The target was an Ltp family lipoprotein from Corynebacterium casei.

Target sequence: MVIVIAGAFGFSLTQDATVEDNINDGASGIVDEVNDNINIMGASSDGEAALAYAREKLDVSHYSESQLREELVNEYGEVYTEDAADYALNNIDADWNAEALEAAESYIRHSHYSYDGLIHQLSSPSSNDYTAWQARYAADNVDADWYAEALEAADSYWSNQNIDLTPEELRDLLTSDTIGRFTGDQVDRALEDLGIAD

Starting nanobody, numbered sequentially along the chain: QVQLVESGGGLVQPRGSLRLSCAASGFTVDLYIMSWYRQAPGKEREMVSTITGVGGFINYSDSVKGRFTISRDNAKNTVYLHMNSLKPEDTAVYYCNARLLNLNPWGQGTQVTVSS

Folding the sequences together gives this model.
């Protein structure tokens, strides 16, 4: 499983040329006309160039607003002024809750997150840096069974022949701030259901 | 039996990109805390990025935040470091590390050189 973290500094999702090509054949002329207009305006405005770049990044990645701003002003990439970045972010008309939810869906597809663990990942300044509100919205709306995630996480560690854990060590890992952030009740139930005694 | 093998290092121009790979055997990468470290000549080894096990949390050092991305591919049992906007200060030997309880294996390292 490859985790493509949409807001992590411009790493893009693979574009599906077949589906997009079929949809875009009729829209190809429109896209070309828009691109021509952007090129003309880009010669006259840093803000419009930053907006066009920001839109392109959101099409292929799941950025938070904070990450997108960093991408715009990052001196090691495409470098726009703070004013141009402000213009772009004020005009991009993005649904940041929807972006956070798409990121949450990707996390759930590729690992076993607790509710609190997912919120922490989405809102961490060193990761996606969504607002606390956006991260909670995503965790509340993603299609996940949080107990099932705890059960599968416990089973993954317990069944691994190269990891020699006691039940207490497994409980500690799954409830830890650094690994699982599952609740004690979820982990206790998971261990009982797996026949892992205490 | 736990083994980590880095690859993908090399010589790259400033502002270039490079992808490092860390192939693991003897364990699954989604159960360990997986990290990239680097050591420049004359400097101490420093953390670059970490992705934790199940429930995976990702952290970056301030010096690479915004430019580097860690990811993992469980099907290939491999962790990646995608490095963009490279600069001469990124020149170092890059090491993969895995940690769980008392286990703390390291890879042999792969050289990244960003030249002018």
């Amino acid at each position: 499983m490859v985790i493509v973290i949409a807001g992590a500094f411009g790493f893009s999702l693979t574009q599906d040329a077949t589906v997009e090509d079929n949809i875009n054949d009729g829209a190809s002329g429109i896209v070309d006309e828009v691109n021509d207009n952007i090129n003309i305006m880009g010669a006259s405005s840093d803000g419009e160039a930053a907006l066009a770049y920001a839109r392109e990044k959101l099409d292929v990645s799941h950025y938070s607003e904070s990450q997108l701003r960093e991408e715009l002003v990052n001196e090691y990439g495409e470098v726009y002024t703070e004013d141009a970045a402000d213009y772009a972010l004020n005009n991009i008309d993005a649904d940041w809750n929807a972006e956070a939810l798409e990121a949450a869906e990707s996390y759930i597809r590729h690992s076993h997150y607790s509710y609190d663990g997912l919120i922490h990942q989405l809102s961490s300044p060193s990761s996606n840096d969504y607002t606390a509100w956006q991260a909670r919205y995503a965790a509340d709306n993603v299609d996940a069974d949080w107990y099932a995630e705890a059960l599968e996480a416990a089973d993954s560690y317990w069944s691994n022949q190269n990891i020699d854990l006691t039940p207490e060590e497994l409980r500690d890992l799954l409830t830890s701030d650094t690994i699982g952030r599952f609740t004690g009740d979820q982990v206790d139930r998971a261990l009982e259901d797996l026949g892992i005694a205490d | 039996q736990v083994q980590l093998v880095e690859s993908g290092g090399g010589l790259v121009q400033p502002r270039g990109s490079l992808r490092l790979s860390c192939a693991a055997s003897g364990f699954t990468v989604d159960l360990y805390i997986m990290s990239w470290y680097r050591q420049a000549p004359g400097k101490e080894r420093e953390m670059v990025s970490t992705i934790t096990g199940v429930g995976g949390f990702i952290n970056y050092s301030d010096s690479v935040k915004g430019r580097f991305t860690i990811s993992r591919d469980n099907a290939k049992n491999t962790v990646y470091l995608h490095m963009n906007s490279l600069k001469p200060e990124d020149t170092a030997v890059y090491y993969c590390n895995a940690r769980l309880l008392n286990l703390n294996p390291w890879g042999q390292g792969t050289q990244v050189t960003v030249s002018s």

All structures and outcomes here came from computational prediction, with nothing measured at the bench.

The first mutant, L31F in CDR1, was predicted to destabilize the complex relative to the starting nanobody, which served as the reference. Neither could be placed reliably on the target, so no contacts explained the cost of the larger aromatic side chain.

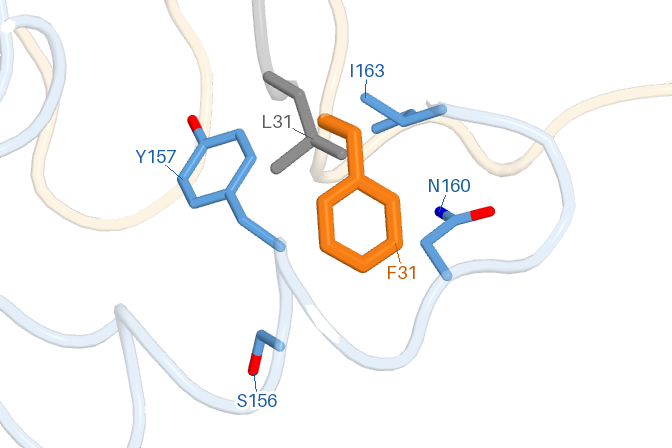
L31F near target S156, Y157, N160 and I163, with the old side chain in gray, the new one in orange and target residues in blue. Here and below, any dashes link polar atoms that lie close in one sampled model; a bond that most other predictions lack is treated as absent in the text.

L100R, in CDR3, was also predicted to be destabilizing. It traded a hydrophobic side chain for a long, positively charged one, but with the binding mode uncertain before and after, the cause was unclear.

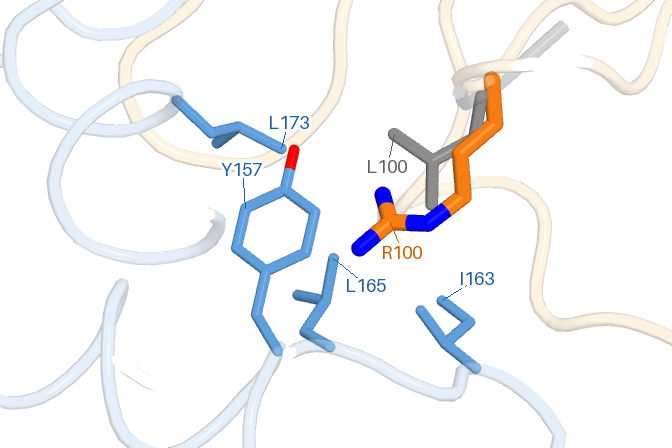
L100R with target Y157, I163, L165 and L173.

The CDR2 pair G55S/F57K destabilized the modelled complex. It replaced a flexible glycine and swapped a ring for a charge. Again there was no dependable structure to show which mattered.

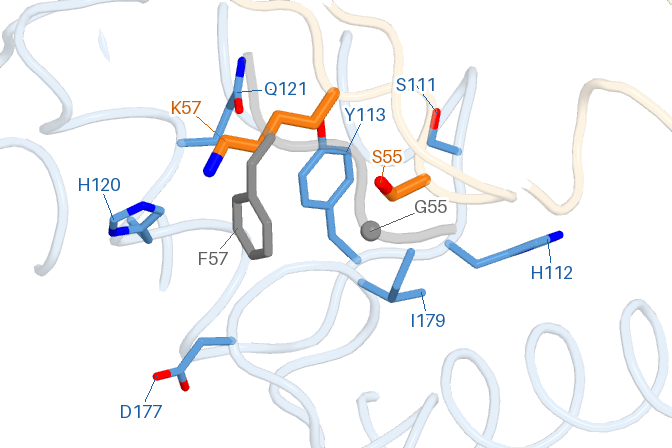
G55S/F57K near target S111, H112, Y113, H120 and Q121.

G26A/N59Y was predicted to stabilize the complex and became the reference. The nanobody now had a defined position on the target. In CDR1, A26 grazed target N162, while in CDR2, Y59 formed a hydrogen bond to target H120. Tyrosine reaches farther than asparagine, which may have allowed that bond, though neither substitution was tested alone.

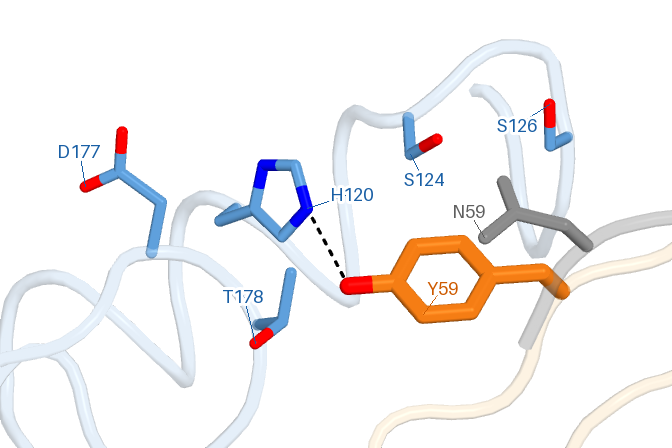
N59Y with target H120, S124 and S126.

For L31P/G56F/F57P/I58L, the prediction was strong destabilization, with no clear binding mode left. In the reference, binder L31 had nestled against target S156, Y157, N160 and I163, and F57 against target Y113, G117, T178, I179 and R181. The backbones of binder L31, G56 and I58 had hydrogen-bonded to target Y157, Y113 and Q121, respectively. Proline restricts the backbone and lacks an amide hydrogen, so two prolines could have upset this arrangement.

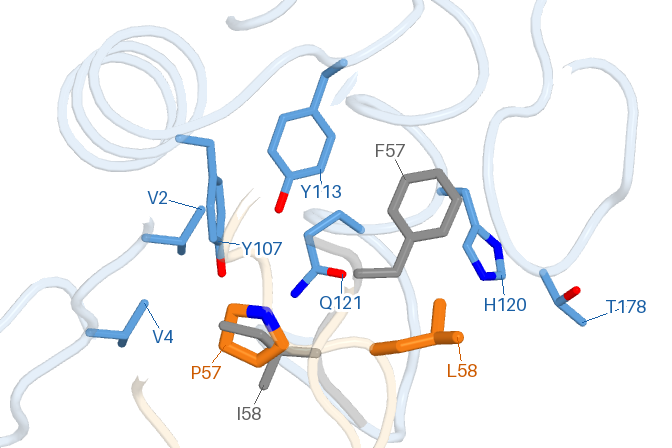
F57P/I58L laid onto the reference pose, near target Y113, H120, Q121 and T178.

A26P/G55N/I58L/Y59R was predicted to destabilize the complex and left its geometry uncertain. Binder A26 had made little contact, but the G55 backbone had hydrogen-bonded to target S111, H112 and Y113, the I58 backbone to Q121, and Y59 to H120. Disturbing these CDR2 bonds was a plausible cause, although no single substitution could be blamed.

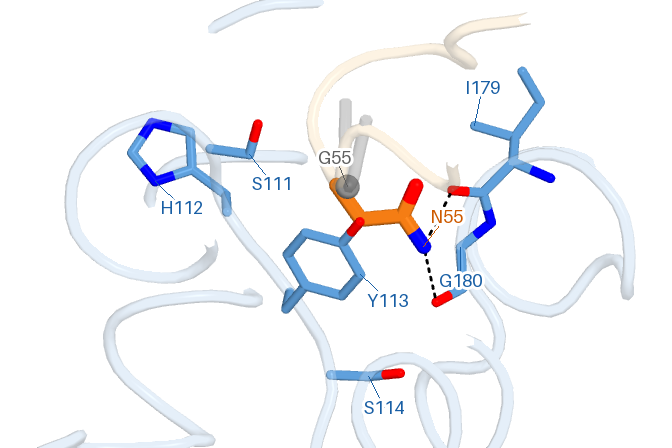
G55N with target S111, H112 and Y113.

A26Q/Y32W/G56Y/L101V stabilized the predicted complex and was carried forward. Binder Y56 kept the backbone hydrogen bond to target Y113 and added a ring that lay against target Y107 and S111. Q26 still only brushed target N162, W32 had less contact with target I163 than Y32 had, and V101 met target L165 and E169 as leucine had. The nanobody also shifted, and binder G55 and F57 lost their contacts with target Y113. The new ring was the most visible gain, but this mutant did not isolate it.

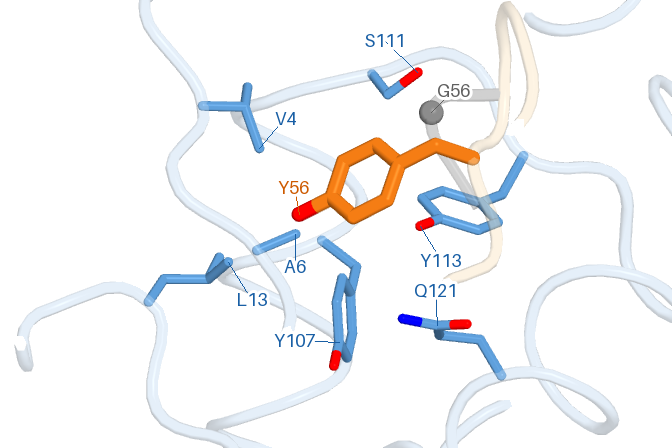
G56Y with target Y107, S111, Y113 and Q121.

F27W/L31A was predicted to be strongly destabilizing, and the nanobody no longer had a reliable placement. Binder F27 had only skimmed target N162, whereas L31 had been surrounded by target S156, Y157, N160 and I163. Alanine probably left that site underfilled, though the bulkier tryptophan may have contributed.

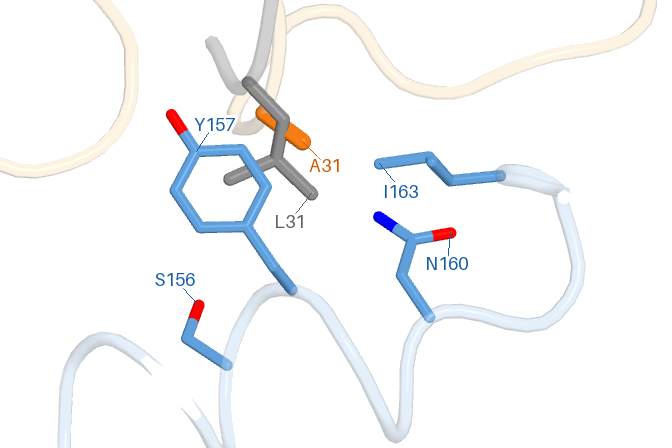
L31A with target S156, Y157, N160 and I163.

L31V alone sharply destabilized the modelled complex, leaving no defined binding mode. Valine is hydrophobic too, but it is shorter and branches closer to the backbone. The site around target Y157 and I163 therefore seemed to require leucine's shape as well as its nonpolar character.

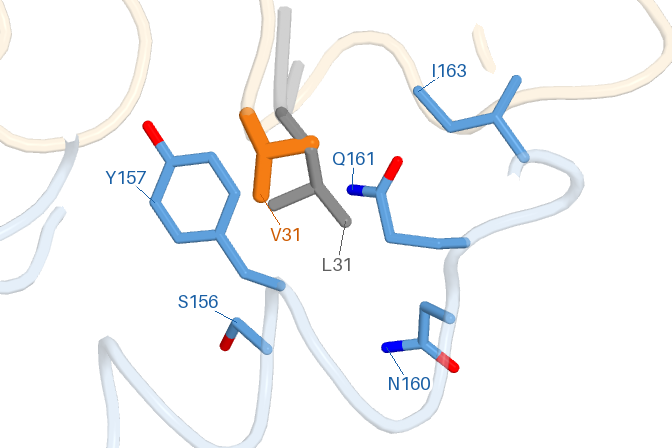
L31V with target S156, Y157, N160 and I163.

A large destabilization was predicted for T28E/I33V/Y59H/L100I, which could not be positioned with confidence. Binder T28 had lightly touched target N160, and Y59 had only grazed target H120 and S126. The firmer contacts were hydrophobic: binder I33 with target I179, and binder L100 with target I163 and L173. Shortening one side chain and moving the branch of the other may have spoiled that fit, but the four effects could not be separated.

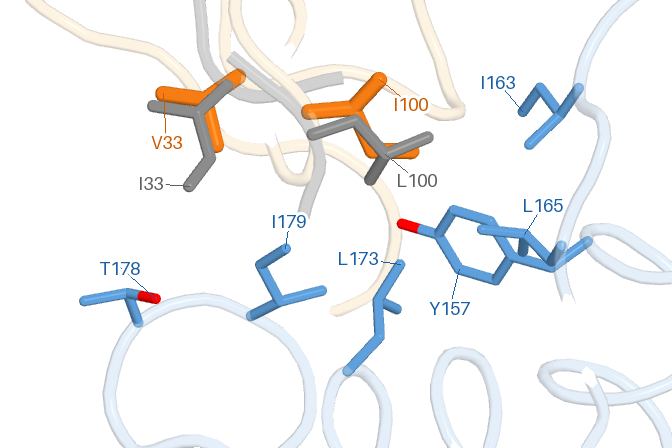
I33V/L100I with target I163, L165, L173 and I179.

L31Y was predicted to destabilize the complex severely, and the binding mode became unclear. A tyrosine ring was probably too bulky for the space leucine had occupied between target S156, Y157, N160 and I163. That would also fit the earlier phenylalanine result.

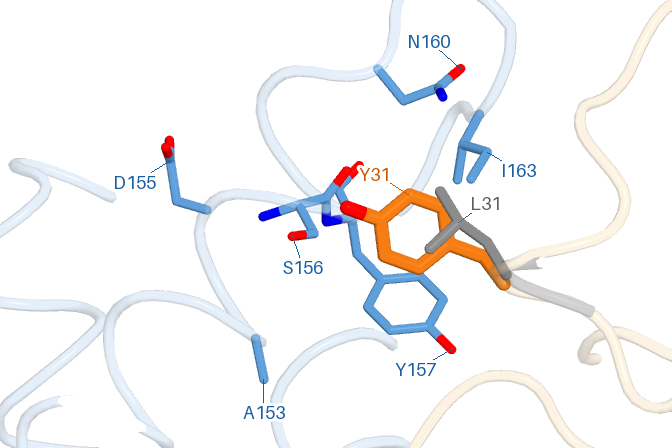
L31Y laid onto the reference pose, with target S156, Y157, N160 and I163.

Q26G/I33V/G55M/Y56G greatly destabilized the computed complex and gave no trustworthy placement. Binder Q26 had been marginal, but the other substitutions shortened I33 beside target I179, removed the Y56 ring from target Y107 and S111, and put a long side chain where the G55 backbone had bonded to target S111. Any of these could have contributed.

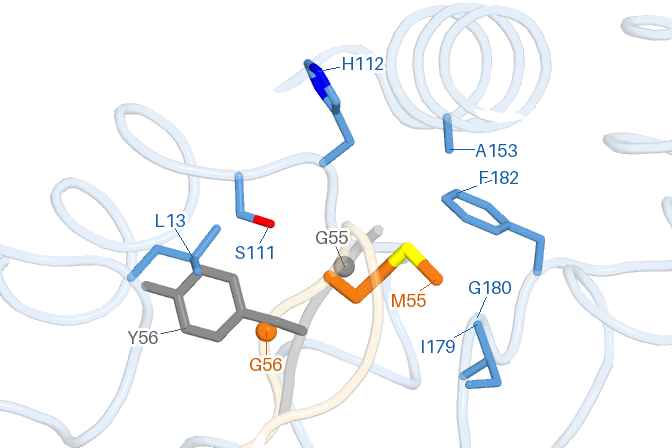
G55M/Y56G near target S111, H112 and I179.

With Y59F/L100E, the prediction was again strong destabilization and an unresolved interface. Binder Y59, only lightly engaged with target H120 and S126, lost its hydroxyl. L100E put a negative charge where leucine had met the nonpolar target I163 and L173. That mismatch looked the likelier cause, though it was not tested separately.

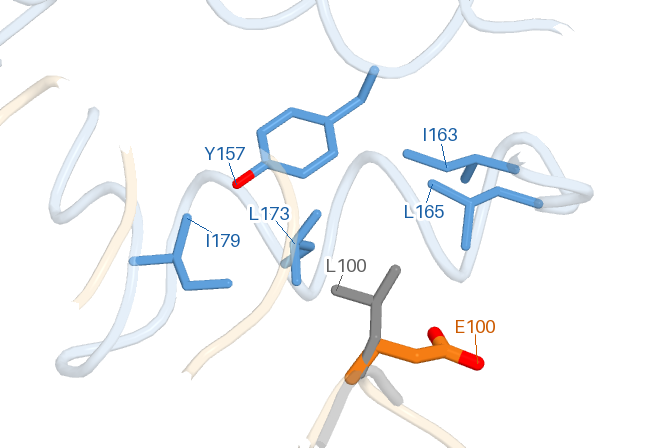
L100E laid onto the reference pose, with target I163, L165 and L173.

G53F/Y56W was predicted to be highly destabilizing, with no convincing binding mode. Binder G53 had sat just within reach of target Y157 and I179, where there may have been no room for a ring. Tryptophan might also have been too large for tyrosine's place against target Y107 and S111.

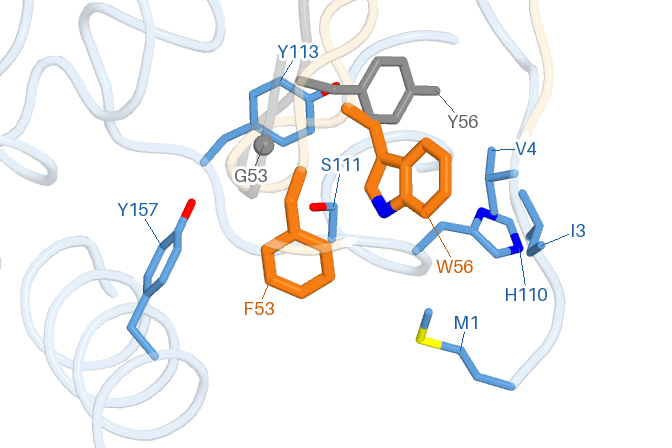
G53F/Y56W near target S111, Y113 and Y157.

F57L was predicted to stabilize the complex and became the reference. Phenylalanine had rested against target H120 and Q121, and leucine kept only the Q121 contact. Its neighbors gained, however: binder Y59 settled against target H120, and the backbones of binder I58 and Y60 formed hydrogen bonds to target Q121 and S126, respectively. The smaller side chain apparently let this stretch of the nanobody sit closer to the target.

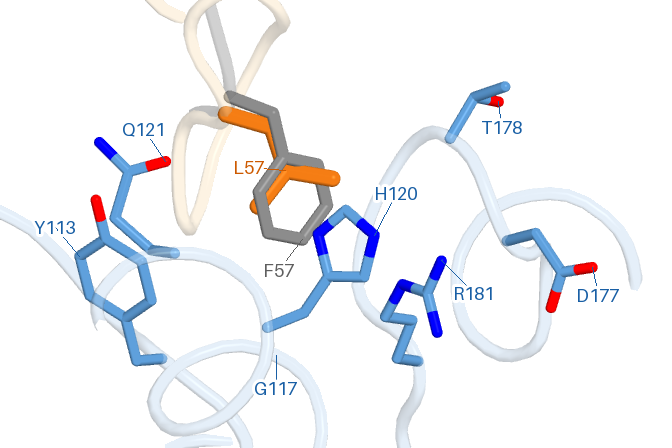
F57L with target Y113, G117, H120 and Q121.

Y56G alone markedly destabilized the predicted complex. Tyrosine's packing against target Y107 and S111 and its backbone bond to Y113 gave way to glancing contacts with target S111, Y113 and Q121. The nanobody shifted, bringing binder T52 against target I179, L57 against target Y113, and the G55 backbone into a bond with Y113. But hydrogen bonds from binder T28, T52 and Y60 to target N160, T178 and S126, respectively, were lost. The ring thus appeared to help hold the wider interface in place.

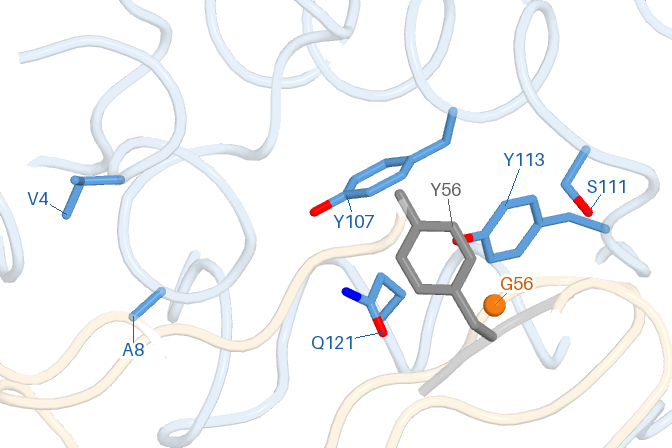
Y56G with target Y107, S111, Y113 and Q121.

Y56I was also predicted to be strongly destabilizing, and its placement was uncertain. Isoleucine offered hydrophobic bulk, but presumably could not reproduce the reach and flat face of tyrosine against target Y107 and S111.

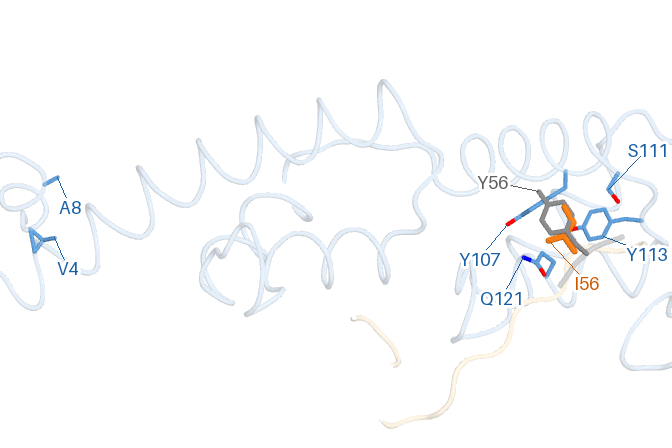
Y56I with target Y107, S111, Y113 and Q121.

L31D caused a large predicted destabilization and left no reliable binding mode. Aspartate branches at the same point as leucine but is charged, and burying it beside target Y157 and I163 would probably be costly.

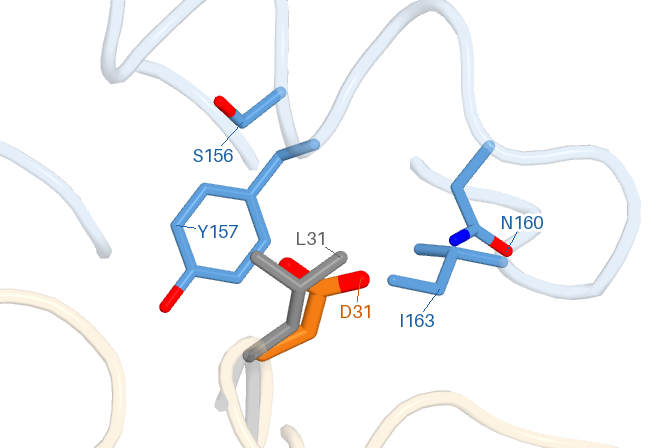
L31D laid onto the reference pose, with target S156, Y157, N160 and I163.

The best design overall was the F57L mutant, which carried G26Q/Y32W/G56Y/F57L/N59Y/L101V relative to the start. Its complex was predicted to be far more stable than the starting one, although confidence in the interface was only moderate.

Final sequence: QVQLVESGGGLVQPRGSLRLSCAASQFTVDLWIMSWYRQAPGKEREMVSTITGVGYLIYYSDSVKGRFTISRDNAKNTVYLHMNSLKPEDTAVYYCNARLVNLNPWGQGTQVTVSS

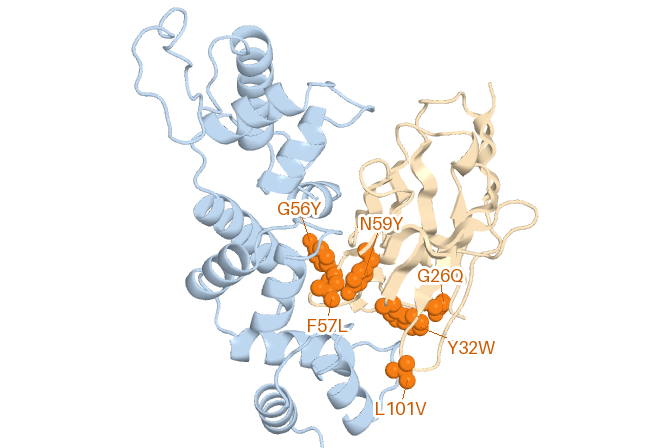
The final complex, with the target in pale blue, the binder in pale orange and side chains that differ from the start as orange spheres.

Taken together, the predictions favored leucine at binder position 31, fitted among target S156, Y157, N160 and I163, and tyrosine at 56, lying against target Y107 and S111. At 57, they preferred leucine to phenylalanine beside target Q121, with binder Y59 against target H120. Backbone hydrogen bonds from binder G55, Y56, I58 and Y60 tied this segment to target S111, H112, Y113, Q121 and S126. Further nonpolar contacts came from binder V54 against target H112, A153 and Y157, binder I33 against target I179, and binder L100 against target I163 and L173. Framework contacts with target I5 and Y76 went untested.

The clearest things to avoid were shorter, aromatic or charged residues at binder position 31, and glycine or isoleucine in place of Y56. More tentatively, because the evidence came from combined substitutions or uncertain structures, the predictions also favored keeping the glycines at 53 and 55, keeping proline out of the contact loops, and leaving position 100 uncharged.